A nanobody against a bacterial carboxymuconolactone decarboxylase-like protein

A serine at the very end of the chain marked out the site on this carboxymuconolactone decarboxylase-like domain-containing protein. It closed a short tail that lay against the starting nanobody, beside a patch of helix and loop. Nothing was measured: all structures and effects here came from a prediction model.

Target: MSTEHIASPRAAAAHFTPELTALIEDPLYSERVWDDTRLSPRDRSIATLAAIVALYRPDELRAQLRRAVGNGLTLPEISALITHTAFYGGFPAAISASVIAHEVLGPVS

Starting nanobody: QVQLVESGGGLVQAGGSLRLSCAASGFTLSDYDLYWYRQAPGKEREWVAAINAKDGKTEYADSVKGRFTISRDNAKNTVYLQMNSLKPEDTAVYYCYVTNNEQYWGQGTQVTVSA

The two are predicted to dock like this:
Amino acid sequence: MSTEHIASPRAAAAHFTPELTALIEDPLYSERVWDDTRLSPRDRSIATLAAIVALYRPDELRAQLRRAVGNGLTLPEISALITHTAFYGGFPAAISASVIAHEVLGPVS
Amino acid sequence: QVQLVESGGGLVQAGGSLRLSCAASGFTLSDYDLYWYRQAPGKEREWVAAINAKDGKTEYADSVKGRFTISRDNAKNTVYLQMNSLKPEDTAVYYCYVTNNEQYWGQGTQVTVSA
């Protein structure tokens, strides 16, 4: 028997919440949300990083840090964002996010 | 008119050395923190080395520490990445990136390390 437990959260979710899985595969993860111009890709990345840091989702953080740079956030801006988020989402999560950001993006003066 | 241009990439055997250059035109490079990133085929772009604008302090990713050295020549408006003891896993397109209030990317230069 595989030790992958429930192989991935997305795959496991289909067994109990198939409607959520359908949304993830279509509207929630489709480029249609990110391509919606009512909110710029940059602003979407700010919102995404703030949520991921505050909720402490390290499993998504590395990918979303890279996406944020690709969407125009500078490293000083990401540093300021993490620091700001600490006041609303808690310092331990922000410190952990800072460690990951340093590994992925490098130092900020 | 503003540009960052990388050069010095090429094909080299494992254990060899290369020196990459990142030359700036249209702005003063020493006003910016400078980073080297690299991207191998099918992989995410990853940070390699950094040099701080203000004090010239350098940092390196663990995978290159002790083998790569970043340096700046302000008179030439150029930053270098000296890469020694190259390994096949160092094969990638190398990009220079600068940031302060603004950010600029270079076009990338290919480094290929043969076994």

Numbering runs sequentially along each chain, without an antibody scheme. All mutations were in the binder.

1. With D33S/E59Q/Y97S introduced, predicted binding weakened sharply. D33 in CDR1 had hydrogen-bonded to target S109, E59 in CDR2 had bonded to target H102 and rested on P107, and Y97 in CDR3 had covered target L75. The mutant shed two charges and a ring and could not be placed reliably, leaving the blame unassigned.

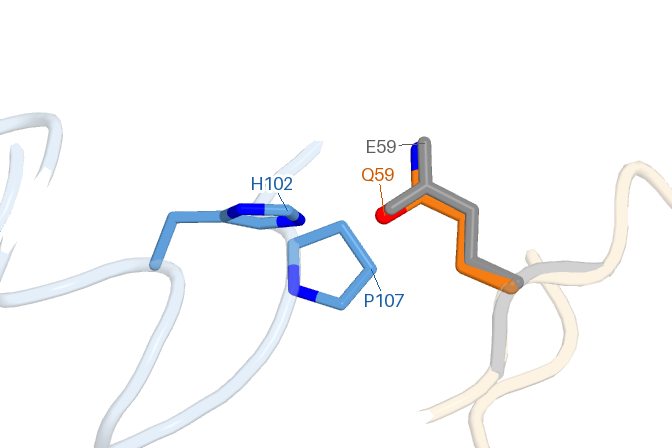
E59Q laid onto the earlier pose near target H102 and P107, with the old side chain gray, the new orange and target residues blue. Here and below, any dashes link polar atoms that lie close in one sampled model; the text follows the consensus of the predictions, so the two can differ.

2. The L34N/A53K substitutions enhanced predicted affinity. Position 34 in CDR1 made no consistent contact before or after, while the longer K53 in CDR2 just reached target S109. A lysine might suit the terminal carboxylate there, though neither mutation was tested alone. This mutant became the running best.

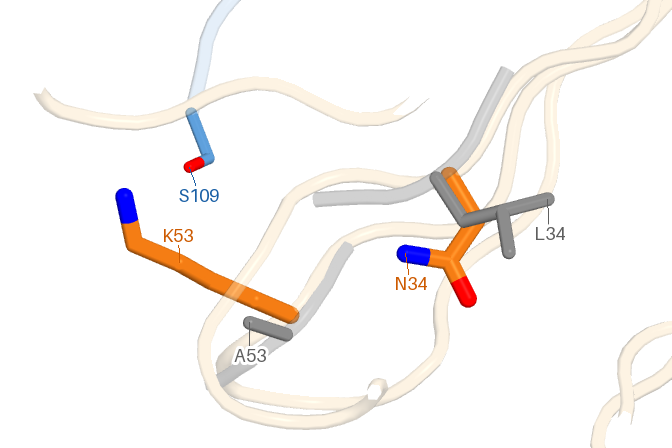
A53K and L34N with target S109.

3. Here is what N101Q/E102H did: it left predicted affinity about the same. Both CDR3 positions only grazed target T74, before and after, which may explain their tolerance. Binder T99 lost its contact with target P76, and binder W105 with target V69, at no evident cost. The running best stood.

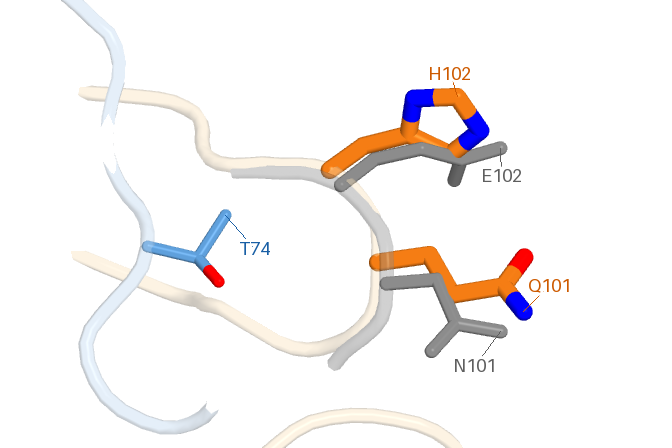
N101Q and E102H with target T74.

4. When N52F/E59W/Y97W went in, modelled binding fell steeply. N52 in CDR2 had skimmed target S109, E59 had engaged target H102 and P107, and Y97 had lain on target L75. No convincing complex emerged, perhaps because the larger rings crowded the interface, and the mutant was dropped.

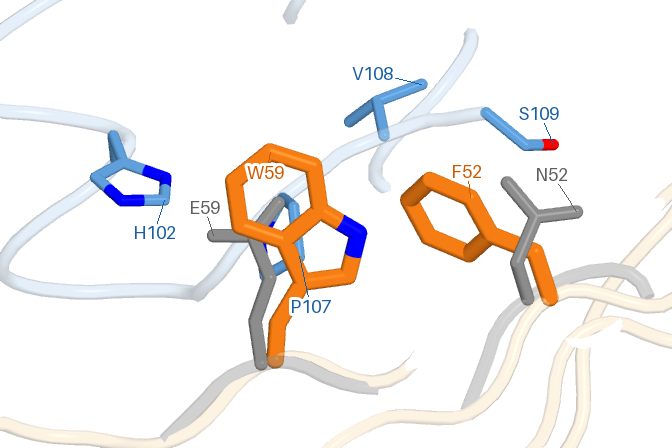
N52F and E59W with target H102, P107, V108 and S109.

5. The N52H/N101K/Q103N substitutions increased predicted affinity. H52 settled against target S109, where asparagine had only skimmed it, and K101 stayed marginal to target T74. The shorter N103 kept the glutamine's hydrogen bonds to the target backbone at V69 and L73, and its contact with T74. Binder T99 gained packing and a backbone bond at target L75, while binder W105 left target V69. A closer fit at the tail and loop plausibly helped, and all three mutations joined the running best.

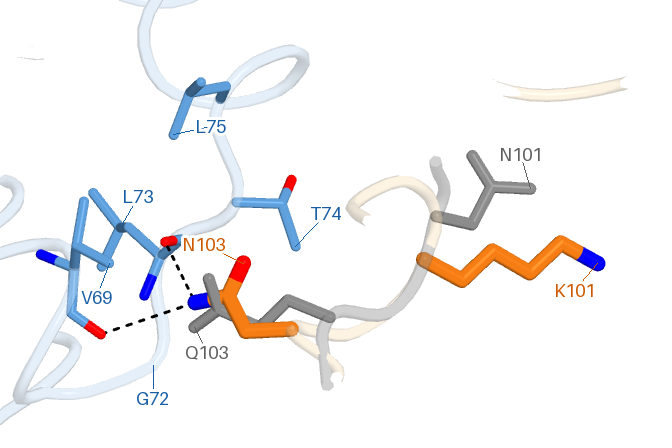
Q103N and N101K with target V69 and G72 through L75.

6. As for D33L/Y97F/T99V, it lowered predicted affinity greatly. The binder took a different pose: L33 left target S109 for L105, F97 moved from target L75 to V69, and V99 met target V69 and L75 instead of L75 and P76. None of the new side chains could hydrogen-bond, so the bonds from D33 and T99 that may have set the original register were gone. The mutant was discarded.

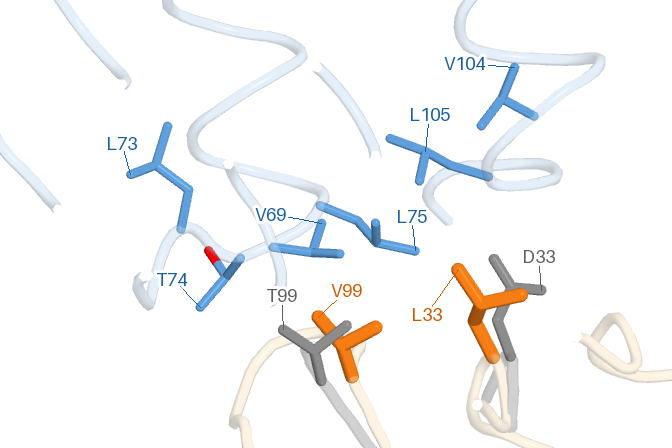
T99V and D33L, the old binder laid onto the new pose, with target V69, L73, T74, L75, V104 and L105.

7. With N100D/E102K/N103E in CDR3, binding was predicted to weaken. Position 100 kept its main-chain bond to target T74, and position 102 stayed peripheral. E103, however, lost the bonds to the target backbone at V69 and L73, and binder T99 let go of target L75. Unlike an amide, a carboxylate cannot donate to backbone carbonyls, a likely but unisolated cause. The running best was retained.

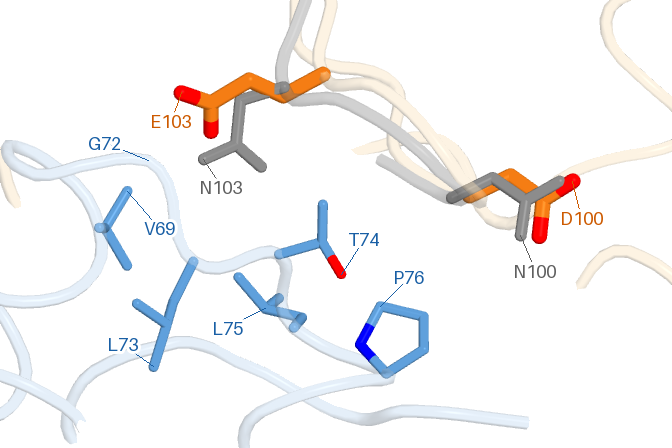
N103E and N100D with target V69 and G72 through P76.

8. The D33E substitution reduced predicted affinity. Aspartate had nestled against target S109, bonding to both its backbone and side chain, whereas glutamate kept only the side-chain bond. Since the charge was unchanged, the extra methylene was probably too much for this spot. D33 stayed.

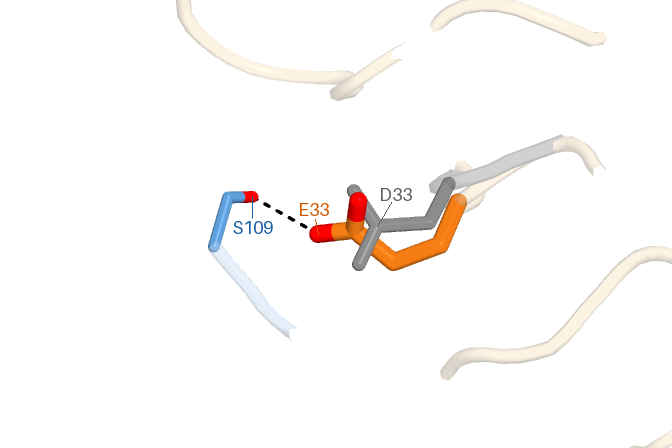
D33E, the old binder laid onto the new pose, with target S109.

9. What E102D did was leave predicted affinity essentially unchanged. Either acid merely brushed target T74, as expected at the rim of an interface. Binder T99 lost its bond to the backbone of target L75 without apparent penalty. The mutation was not kept.

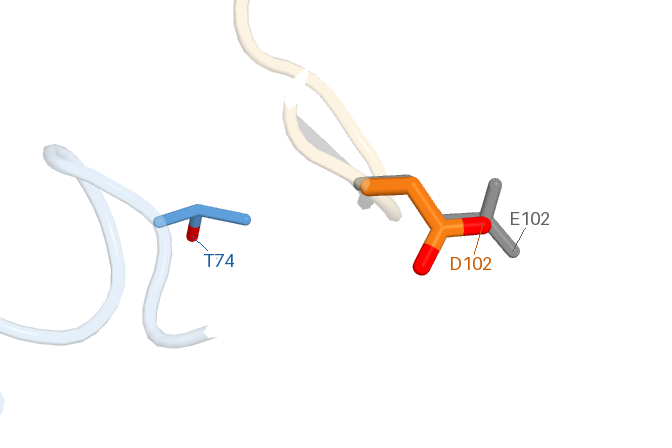
E102D with target T74.

10. When T58P was introduced, modelled binding stayed about the same. Neither residue at this CDR2 position held a contact with the target, and proline's backbone restriction seemed tolerated. The running best kept threonine.

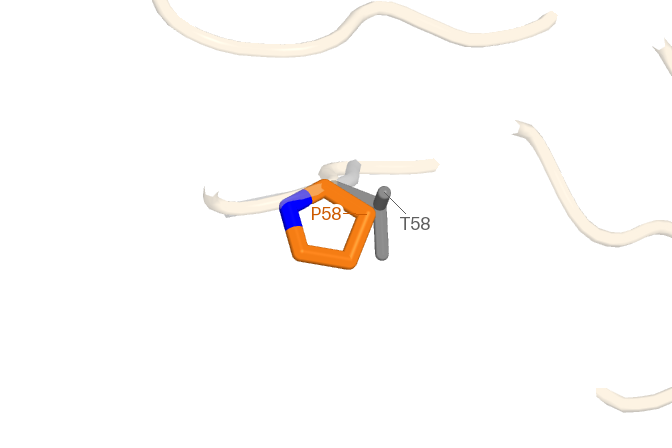
T58P, with no target residue close enough to be drawn.

11. The D33Y/Y35M substitutions cut predicted affinity severely. D33 had held target S109, while Y35 in CDR1 had bridged target L75, G106 and P107 and bonded to the P107 backbone. Methionine offers neither the flat ring nor the hydroxyl, and tyrosine was probably too bulky at 33. The mutant found no dependable pose and was set aside.

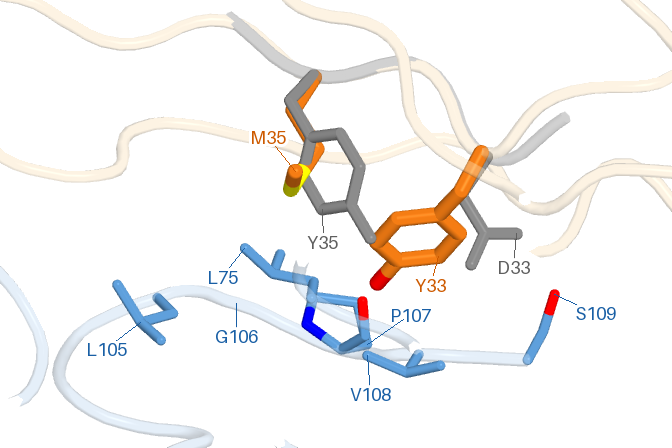
D33Y and Y35M laid onto the earlier pose, with target L75 and L105 through S109.

12. Here is what H52F/N103E did: it lowered predicted affinity drastically. H52 had lain against target S109, and N103 had bonded to the target backbone at V69 and L73. No trustworthy pose remained. Each replacement had already appeared in a weaker mutant, hinting that both positions prefer a hydrogen-bond donor, but neither was isolated. The running best held.

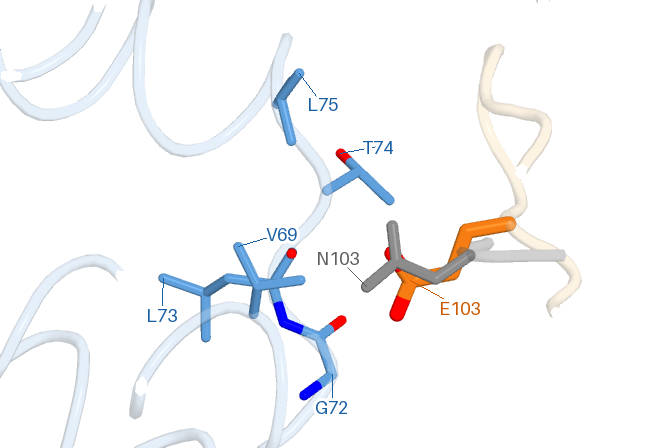
N103E with target V69 and G72 through L75.

13. With Y97L in place, binding was predicted to improve. Tyrosine had touched target L75, yet leucine made no stable contact, and binder N103 lost its bond to the backbone of target V69. The contacts did not explain the gain, though a compact hydrophobic residue might sit more easily at the base of CDR3. This mutant became the running best.

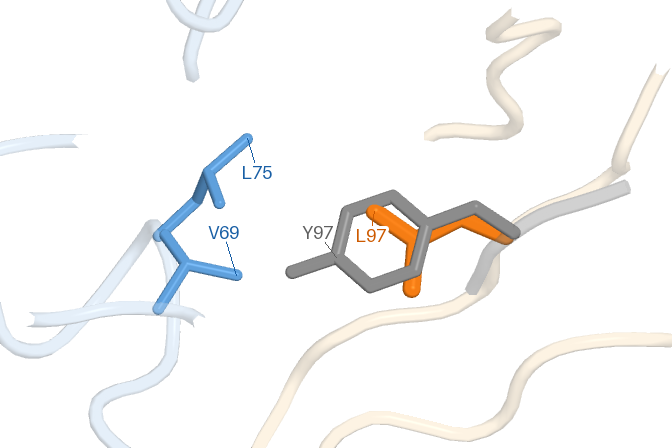
Y97L with target V69 and L75.

14. The E59L/N100F/N103F substitutions greatly reduced predicted affinity. E59 had bonded to target H102, the N100 main chain to target T74, and N103 to the backbone of target L73. Hydrophobic side chains could not replace the bonds from 59 and 103, which may be why no credible complex formed. The mutant was rejected.

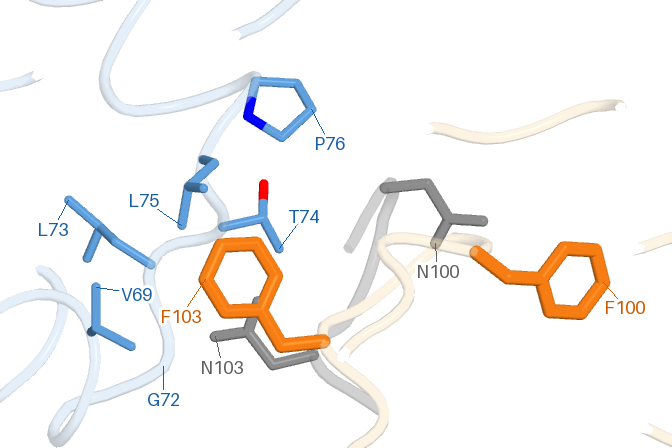
N103F and N100F laid onto the earlier pose, with target V69 and G72 through P76.

15. As for D33E/T99E, it lowered predicted affinity steeply. D33 had gripped target S109, and T99 had fitted against target L75 and P76 while bonding to the L75 backbone. The mutant could not be positioned with confidence. D33E alone had cost less on an earlier background, suggesting that a long, charged residue at 99 also fitted poorly. Neither was carried forward.

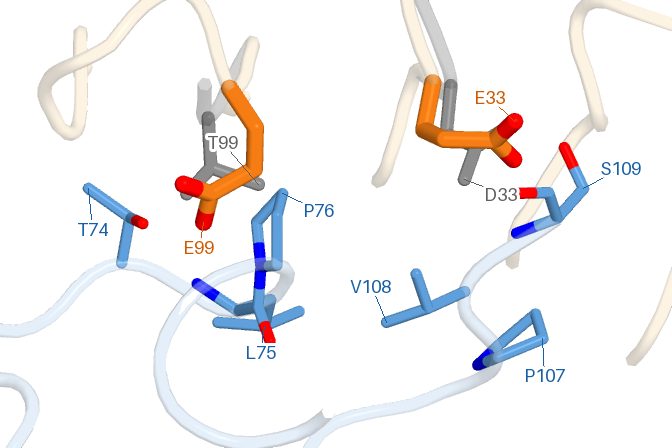
T99E and D33E laid onto the earlier pose, with target T74 through P76 and P107 through S109.

16. When D33T/E102D was introduced, predicted binding stayed about level. T33 kept only the side-chain bond to target S109, and D102 remained at the fringe of target T74. Binder K53 lost a bond it had formed to the S109 backbone, while binder H52 gained contact with target P107 and binder W105 with target V69. Glutamate at 33 had kept the same bond as threonine yet fared worse, so shortness seemed to matter more than charge. The running best was unchanged.

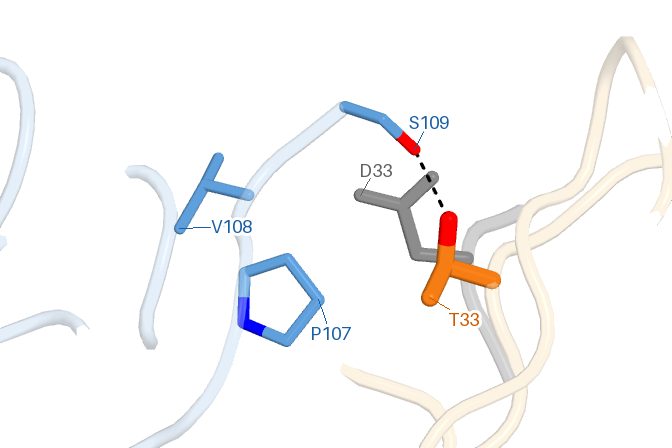
D33T with target P107, V108 and S109.

The best design overall was mutant 13, carrying L34N/N52H/A53K/Y97L/N101K/Q103N. It was predicted to bind far better than the start, with moderate confidence in its interface.

Final nanobody: QVQLVESGGGLVQAGGSLRLSCAASGFTLSDYDNYWYRQAPGKEREWVAAIHKKDGKTEYADSVKGRFTISRDNAKNTVYLQMNSLKPEDTAVYYCLVTNKENYWGQGTQVTVSA

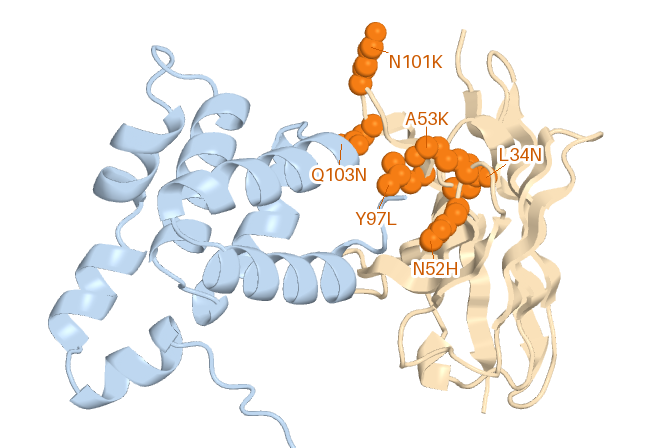
The final complex, target pale blue and binder pale orange, with side chains that differ from the start as orange spheres.

The predictions favored a binder that held both the target's tail and its L73–P76 stretch. At target S109, that meant a short polar residue at binder 33, aspartate or threonine, supported by H52 and K53. Binder Y35, Y37 and W47 supplied aromatic surfaces for target L105–P107, and E59 a polar partner for target H102, although none of these was tested alone. Along L73–P76, the favored arrangement was a small hydroxyl-bearing T99, the main chain of binder 100 and an amide at 103, with leucine preferred over tyrosine at 97. Binder 58, 101 and 102 tolerated change. The predictions argued against lengthening residue 33 and, from combined mutations only, against acids at 99 or 103 and hydrophobic replacements for the polar contacts.